A nanobody against the PUA domain of TruB from Pyrococcus horikoshii

The target is the PUA domain of the probable tRNA pseudouridine synthase B from Pyrococcus horikoshii, and the binder is a nanobody. The site poses a mixed problem. Much of it is greasy, which rewards burying hydrophobic side chains, but it also includes a strand whose backbone needs hydrogen-bonding partners, and charged and polar groups that a purely oily surface would leave unsatisfied. Both the complexes and the binding effects described here are computed from modelled interfaces; nothing has been measured.

Target sequence: LPKIWIKDSAVAAVAHGANLTVPGIVKLNVGIKRGDLVAIMTLKDELVALGKAMMTSQEMMQRSKGIAVDVEKVFM
Starting nanobody sequence: QVQLQESGGGLVQAGGSLRLSCAASGNTFRKYAMGWYRQAPGKEREFVAAISKHHMTQYADSVKGRFTISRDNAKNTVYLQMNSLKPEDTAVYYCASGFESYWGQGTQVTVSS

The predicted pose of the binder on its target:
Amino acid sequence: LPKIWIKDSAVAAVAHGANLTVPGIVKLNVGIKRGDLVAIMTLKDELVALGKAMMTSQEMMQRSKGIAVDVEKVFM
Amino acid sequence: QVQLQESGGGLVQAGGSLRLSCAASGNTFRKYAMGWYRQAPGKEREFVAAISKHHMTQYADSVKGRFTISRDNAKNTVYLQMNSLKPEDTAVYYCASGFESYWGQGTQVTVSS
């Protein structure tokens, strides 16, 4: 799956089911399209959640805010 | 309007390291995502790495773990730290901004065995 790595400060919120917003992202794979299933990861490469991308990779890189991933299933 | 100038290329032995720099000029540099692309002779230009204005990063699979992109917004400069270089990294490296809206002239990187 395409991966999005998030800040330590965002992990708890996502683990409790909050959607991932752009400011929480540290790095991401290229080629994510809207609607893709993506894996949200800690910086230690631990799976936090799966969700539906609400932005492309380019949009996530360009925007300062907004929902990047609609979180669907939490693993933490 | 953004003008981009790459530097830091050269000849290096396999396993070695280089640090590329890209100096940008222009009023709105800090508003752009910045990226590195490369083109080997006879091949299409390929994506290497990108960094957003908020320091979010992306890497091509072929360089993941070996290359690190960074930016210094006070100096209007983006960097590519290239470690564990391989002969297949030989290419002209281009700095780009605005997702390919502006390009530099390129700097040659040659990795020998």

Residues are numbered sequentially along each chain. On the target, Val22, Ile25, Leu28, Val30, Met60 and Met61 supply most of the hydrophobic surface, Val26 to Asn29 lie in strands, and Lys27 brings a positive charge. The starting nanobody meets this surface mainly through CDR2, helped by Phe99 in CDR3 and the framework residue Phe47, which rests against the target's Val30.

The first step combines three mutations: histidine 54 to serine, threonine 57 to glutamate, and phenylalanine 99 to histidine. His54 hydrogen-bonds to the target's Ser64, Thr57 pairs through its backbone with Val26 and Leu28, and Phe99 covers Gln58, Met61 and Gln62. The trio is predicted to weaken binding, so the starting design remains the baseline. None of the three new side chains can be placed reliably. Replacing the greasy Phe99 with a more polar ring may contribute, but the mutations cannot be separated.

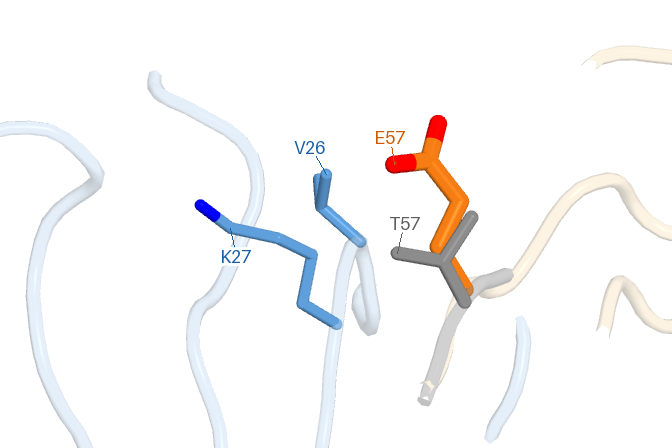
Threonine 57 to glutamate, with the target's Val26 and Lys27; the old side chain is gray, the new one orange and the target's residues blue. In every panel, a dashed line is a polar contact in that particular model; the description keeps to bonds found in a majority of the models.

The second step changes CDR2 alone: histidine 55 to tyrosine, methionine 56 to isoleucine, and glutamine 58 to alanine. His55 only grazes the target's Val26. Met56 fills a pocket formed by Ile25, Leu28, Met60 and Met61, while Gln58 lies against Leu28, Val30 and Met61 and its side chain hydrogen-bonds to the backbone of Asn29. Predicted affinity is lower, and the baseline is unchanged. The new contacts cannot be modelled with confidence; alanine's small size, which leaves little to cover the target at position 58, is one plausible cause.

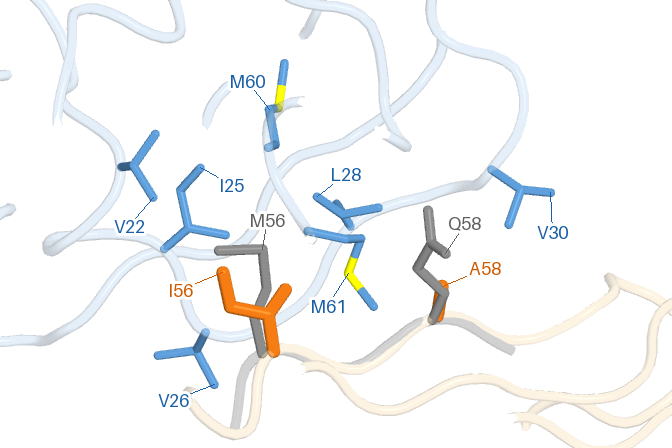
Methionine 56 to isoleucine and glutamine 58 to alanine, with the target's Val22, Ile25, Val26, Leu28, Val30, Met60 and Met61.

Next come serine 52 to asparagine, histidine 55 to phenylalanine, and glutamine 58 to methionine, again all in CDR2. Ser52 touches the target's Met61; the other two have the contacts just described. This combination is predicted to stabilize the complex, and it becomes the baseline. Asn52 now hydrogen-bonds through its side chain to the backbone of Met61, and Met58 covers Leu28, Val30, Ser57 and Met61. Elsewhere on the binder, the backbone of Tyr59 pairs with Leu28 and Val30 and Lys64 reaches Trp5, while His54 loses its contacts with Ser64. A hydrophobic side chain at 58 probably suits its greasy neighbors, though the gain belongs to the trio.

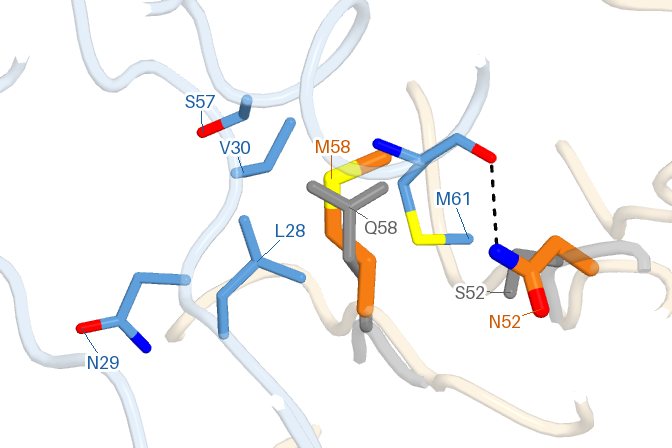
Glutamine 58 to methionine and serine 52 to asparagine, with the target's Leu28, Asn29, Val30, Ser57 and Met61.

The following step makes a single mutation, threonine 57 to glutamate, on this new background. Thr57 contributes its backbone hydrogen bonds to the target's Val26 and Leu28. Here the mutation is predicted to strengthen binding by a large margin, and it is carried forward. Glu57 keeps both backbone hydrogen bonds and adds a side-chain contact with Lys27, where opposite charges likely help. The same mutation was part of the losing first trio, a reminder that a group result does not condemn each member.

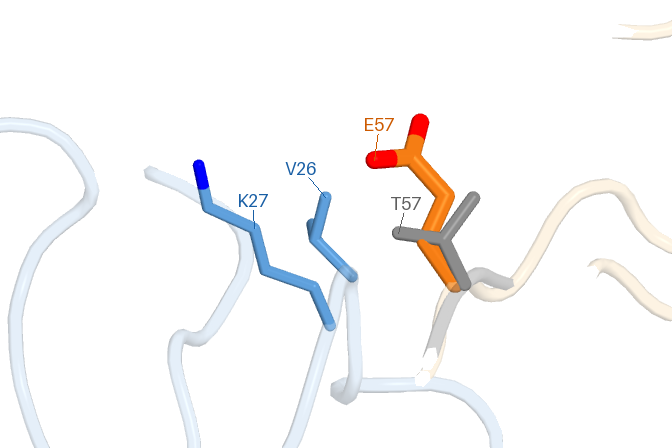
Threonine 57 to glutamate on the updated design, with the target's Val26 and Lys27.

Two CDR2 positions are then revisited: asparagine 52 to serine and phenylalanine 55 to isoleucine. Asn52 holds the backbone of the target's Met61, and Phe55 just brushes Val26. Predicted affinity decreases sharply, and the pair is dropped. Ser52 still touches Met61 but makes no hydrogen bond, while Ile55 brushes Val26 as before and His54 regains contact with Ser64. The missing hydrogen bond is the clearest loss, although the effect of position 55 is not isolated.

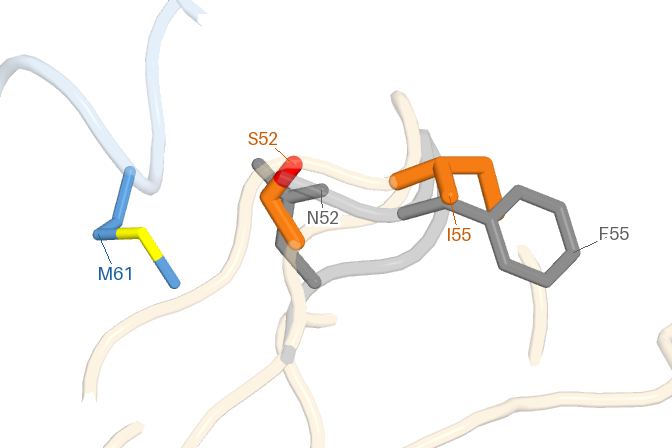
Asparagine 52 to serine and phenylalanine 55 to isoleucine, with the target's Met61.

Another CDR2 trio follows: alanine 50 to serine, isoleucine 51 to threonine, and methionine 56 to glycine. Ala50 and Ile51 make only marginal contact with the target's Met61, whereas Met56 sits among Ile25, Leu28, Met60 and Met61. The set is predicted to destabilize the complex severely, leaving the baseline as it was. No dependable placement emerges for the new residues. Glycine has no side chain with which to fill the space Met56 occupied, a likely part of the cost.

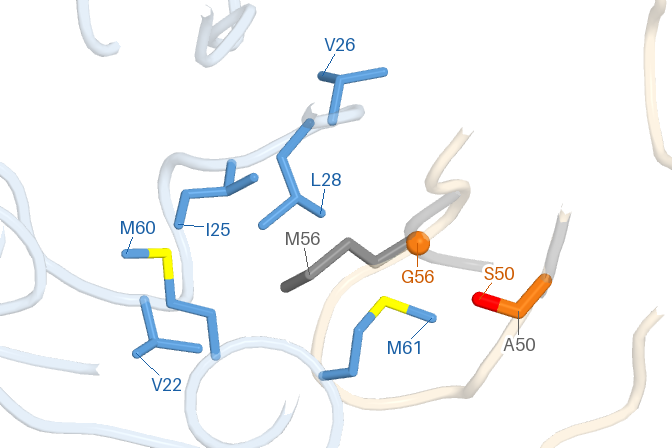
Methionine 56 to glycine and alanine 50 to serine, laid onto the earlier design's pose, with the target's Val22, Ile25, Val26, Leu28, Met60 and Met61.

In CDR3, phenylalanine 99 to tryptophan is tested alone. Phe99 now lies against the target's Met61 and Gln62. Predicted affinity is essentially unchanged, and phenylalanine is retained. Trp99 touches the same two residues, so a larger hydrophobic ring seems to do the same job.

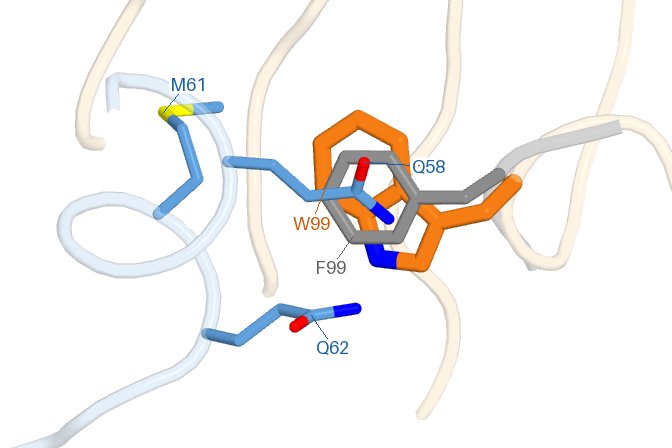
Phenylalanine 99 to tryptophan, with the target's Gln58, Met61 and Gln62.

Two residues without steady target contacts change together: alanine 33 to isoleucine in CDR1 and glycine 98 to aspartate in CDR3. The pair is expected to enhance affinity, and both mutations enter the baseline. Ile33 now covers the target's Met61 and Gln62, while Asp98 still makes no steady contact and Phe99 gives up Met61. The added hydrophobic surface at 33 is the visible gain, but the contribution of Asp98 remains unknown.

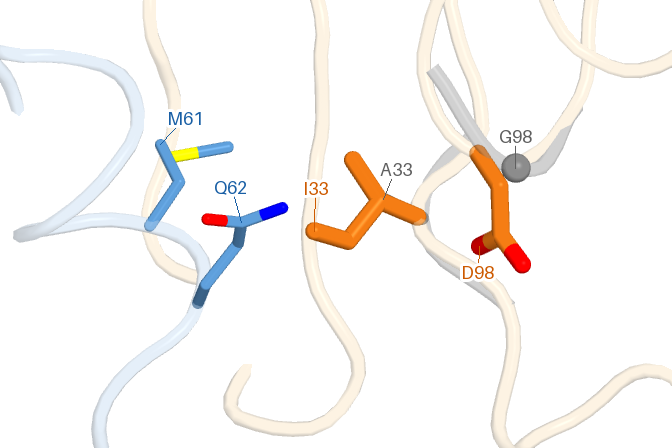
Alanine 33 to isoleucine and glycine 98 to aspartate, with the target's Met61 and Gln62.

Position 33 is then probed by itself, isoleucine 33 to tryptophan, starting from the contacts with the target's Met61 and Gln62. The mutation is predicted to weaken binding, and isoleucine stays. Trp33 scarcely meets Met61 and no longer covers Gln62; its bulk may fit poorly here.

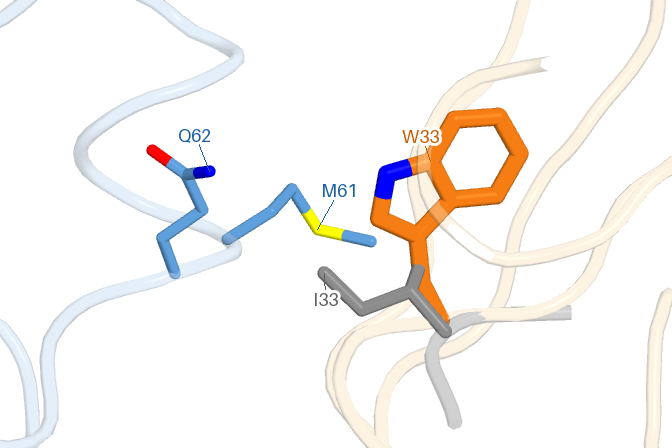
Isoleucine 33 to tryptophan, with the target's Met61 and Gln62.

Tyrosine 59 to phenylalanine, at the end of CDR2, removes a single hydroxyl group. Tyr59 works through its backbone, which pairs with the target's Leu28 and Val30. The predicted effect is negligible, and the baseline keeps tyrosine. Phe59 preserves both backbone hydrogen bonds, and the binder's Lys64 no longer sits close to the like-charged Lys27. The hydroxyl appears dispensable.

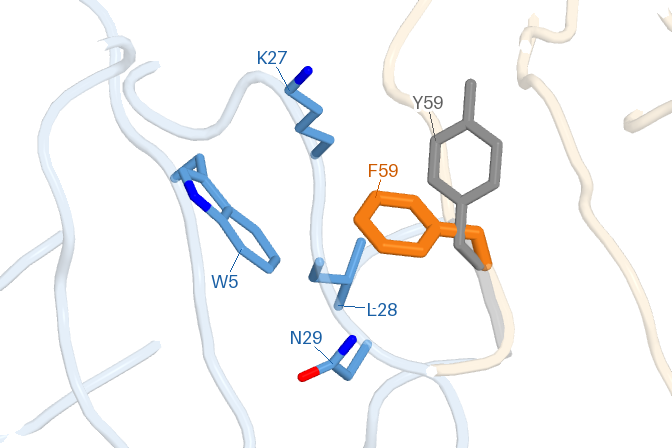
Tyrosine 59 to phenylalanine, with the target's Trp5, Lys27, Leu28 and Asn29.

Threonine 28 to glycine in CDR1 is combined with histidine 54 to asparagine and methionine 56 to isoleucine in CDR2. Thr28 has no steady contact, His54 only skims the target's Ser64, and Met56 touches Ile25, Leu28, Met60 and Met61. Predicted affinity holds level, and the trio is not adopted. Asn54 loses its slight contact, and Ile56 keeps Ile25 and Met61 but not Leu28 or Met60. Isoleucine is still hydrophobic, which may be enough at 56.

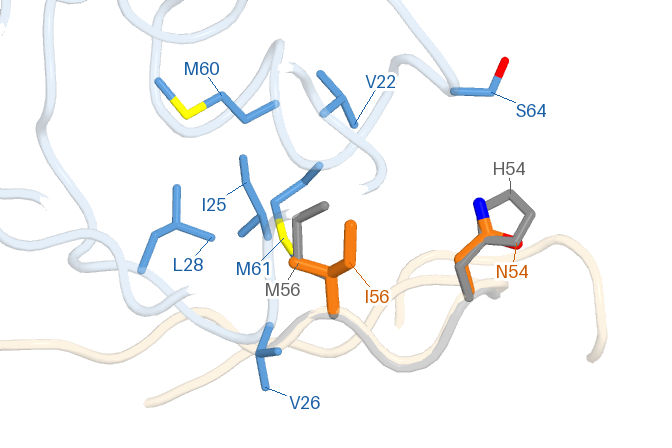
Methionine 56 to isoleucine and histidine 54 to asparagine, with the target's Val22, Ile25, Val26, Leu28, Met60, Met61 and Ser64.

A charge swap, glutamate 57 to arginine, is paired with phenylalanine 99 to glutamate. Glu57 lies along the target's Lys27 in addition to its backbone pairing, and Phe99 covers Gln58 and Gln62. The double mutant is expected to reduce affinity, and it is set aside. Arg57 retains the backbone hydrogen bonds but leaves Lys27, which Tyr59 now contacts, and Glu99 has no steady contact at all. Like charges at 57 and a lost hydrophobic ring at 99 could each contribute.

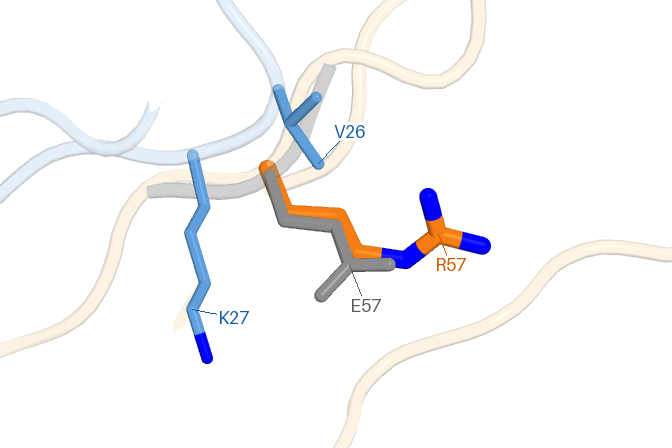
Glutamate 57 to arginine, with the target's Val26 and Lys27.

Alanine 50 to valine, isoleucine 51 to phenylalanine, and tyrosine 59 to isoleucine come together in CDR2. The first two positions have slight contact with the target's Met61; the third supplies backbone hydrogen bonds to Leu28 and Val30. Predicted affinity falls steeply, and the baseline stands. With no trustworthy placement for the new residues, the contacts do not explain which mutation is responsible.

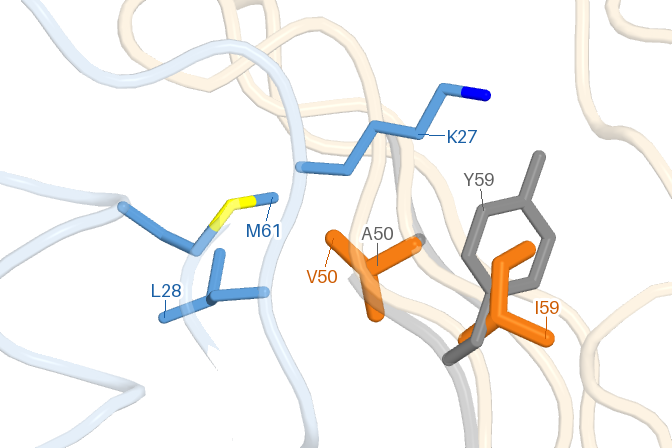
Tyrosine 59 to isoleucine and alanine 50 to valine, laid onto the earlier design's pose, with the target's Lys27, Leu28 and Met61.

Methionine 58 to asparagine is a single mutation in the middle of the CDR2 contact, where Met58 covers the target's Leu28, Val30, Ser57 and Met61. It is predicted to destabilize the complex markedly, and methionine remains. The position of Asn58 is uncertain, but a short, polar side chain is a poor substitute for methionine against this greasy surface.

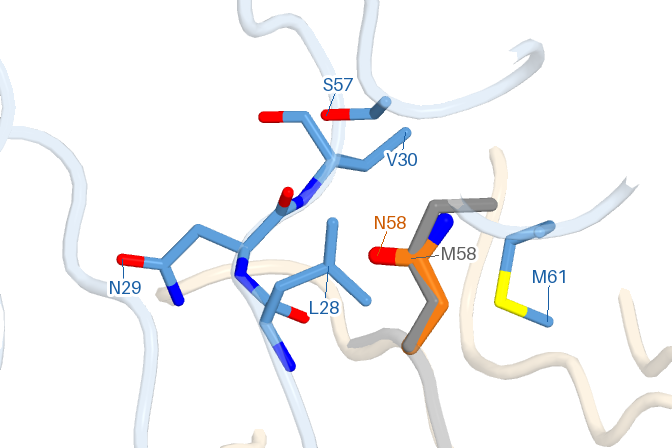
Methionine 58 to asparagine, with the target's Leu28, Asn29, Val30, Ser57 and Met61.

Asparagine 52 to arginine and tyrosine 59 to glutamate both introduce charge. Asn52 hydrogen-bonds to the backbone of the target's Met61, and Tyr59 pairs by backbone with Leu28 and Val30. Binding is predicted to weaken greatly, and neither mutation is kept. Yet Arg52 bonds to the backbones of both Met61 and Arg63, and Glu59 forms a salt bridge with Lys27 while keeping its backbone pairing. Lys64 loses Trp5, but the contacts as a whole do not account for so large a drop.

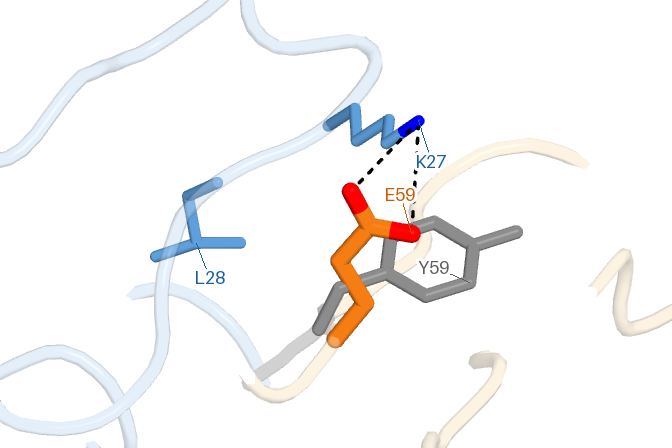
Tyrosine 59 to glutamate, with the target's Lys27 and Leu28.

Three conservative CDR2 mutations follow: isoleucine 51 to leucine, phenylalanine 55 to isoleucine, and glutamate 57 to aspartate. Residues 51 and 55 lightly touch the target's Met61 and Val26, respectively, and Glu57 contacts Lys27. Together they are predicted to destabilize the complex strongly, and the baseline is untouched. Asp57 retains the contacts of Glu57, and a few hydrophobic contacts even appear elsewhere, but Tyr59 loses both backbone hydrogen bonds to the target. That loss may matter most, though its source among the three is unclear.

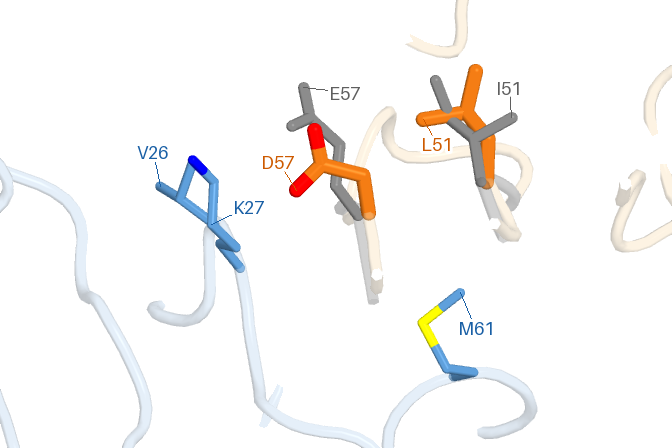
Glutamate 57 to aspartate and isoleucine 51 to leucine, with the target's Val26, Lys27 and Met61.

Isoleucine 33 to alanine, asparagine 52 to serine, and methionine 58 to glutamine alter three contact residues at once. They respectively cover the target's Met61 and Gln62, hydrogen-bond to the Met61 backbone, and cover Leu28, Val30, Ser57 and Met61. Predicted affinity is far lower, and the mutations are rejected. The new contacts cannot be resolved; less hydrophobic surface at 33 and 58 is a reasonable partial explanation.

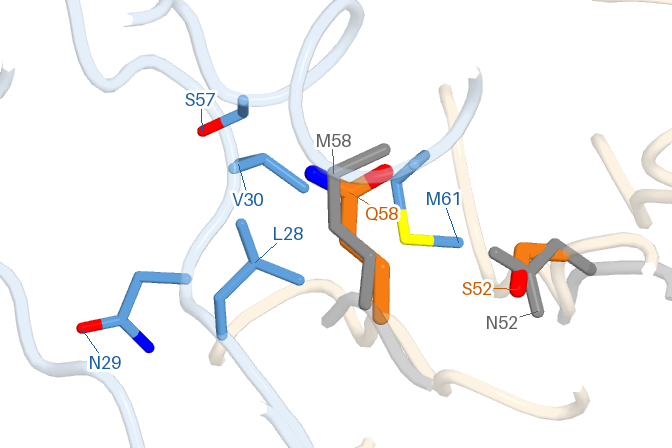
Methionine 58 to glutamine and asparagine 52 to serine, with the target's Leu28, Asn29, Val30, Ser57 and Met61.

Isoleucine 33 to arginine, glutamate 57 to asparagine, and phenylalanine 99 to tyrosine span all three CDRs. Ile33 covers the target's Met61 and Gln62, Glu57 contacts Lys27, and Phe99 covers Gln58 and Gln62. The trio is predicted to weaken binding drastically, so the baseline survives. Its contacts are likewise unresolved. Losing the negative charge opposite Lys27 may contribute, but the three effects are entangled.

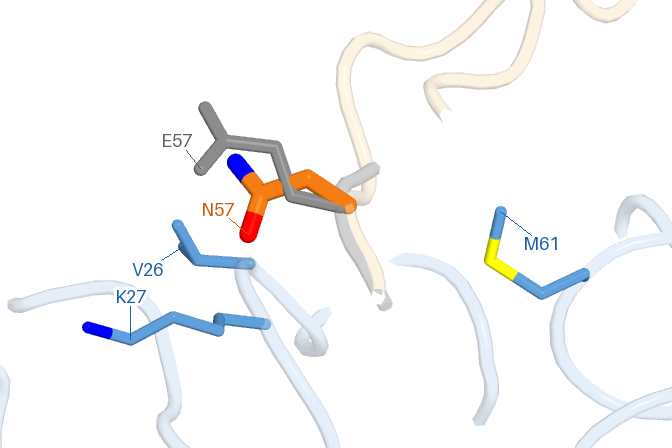
Glutamate 57 to asparagine, with the target's Val26, Lys27 and Met61.

The best design overall is therefore the one reached with isoleucine 33 and aspartate 98. It also carries asparagine 52, phenylalanine 55, glutamate 57 and methionine 58, and its predicted affinity is much higher than that of the starting nanobody.

Final nanobody sequence: QVQLQESGGGLVQAGGSLRLSCAASGNTFRKYIMGWYRQAPGKEREFVAAINKHFMEMYADSVKGRFTISRDNAKNTVYLQMNSLKPEDTAVYYCASDFESYWGQGTQVTVSS

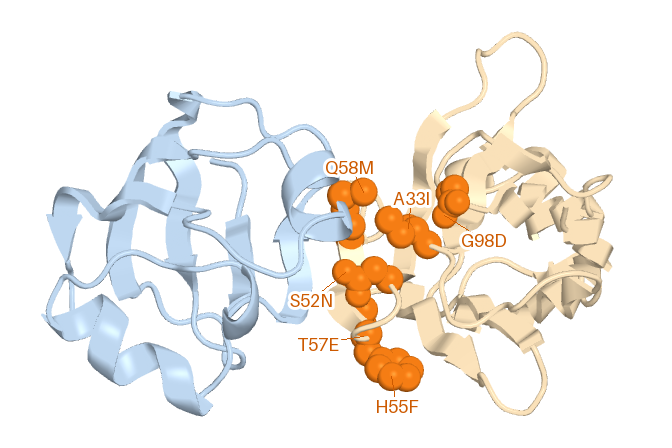
The whole final complex, with the target in pale blue, the binder in pale orange, and the side chains that differ from the start shown as orange spheres.

For this target, the predictions favor a CDR2 that combines hydrophobic cover with well-placed polar contacts. Binder position 58 wants a long hydrophobic side chain: methionine came in with a winning group, and changing it alone to asparagine was very costly. Position 57 favors glutamate beside the target's Lys27, with strong support from a single mutation; arginine, asparagine and aspartate all appeared in losing groups, so their individual costs are unsettled. Position 56 should stay hydrophobic, with methionine or probably isoleucine, and glycine looks risky.

At 52, asparagine's side-chain hydrogen bond to the Met61 backbone seems worth keeping, although serine and arginine were only tested in company. Position 59 mainly offers its backbone to the strand, and phenylalanine serves as well as tyrosine. Around Met61 and Gln62, position 33 favors isoleucine over tryptophan, while position 99 accepts either phenylalanine or tryptophan; polar replacements at 99 lost only alongside other mutations. Phe47 and Lys64 also contribute contacts, but neither was varied.

The main things to avoid are short or polar side chains at 58, excess bulk at 33, and loss of the negative charge at 57. Positions 50, 51 and 55 touch little, yet groups that changed them from the baseline often fared badly, so they deserve testing one at a time, as does aspartate 98. Extra contacts are no guarantee either: a new salt bridge to Lys27 did not rescue the design that contained it.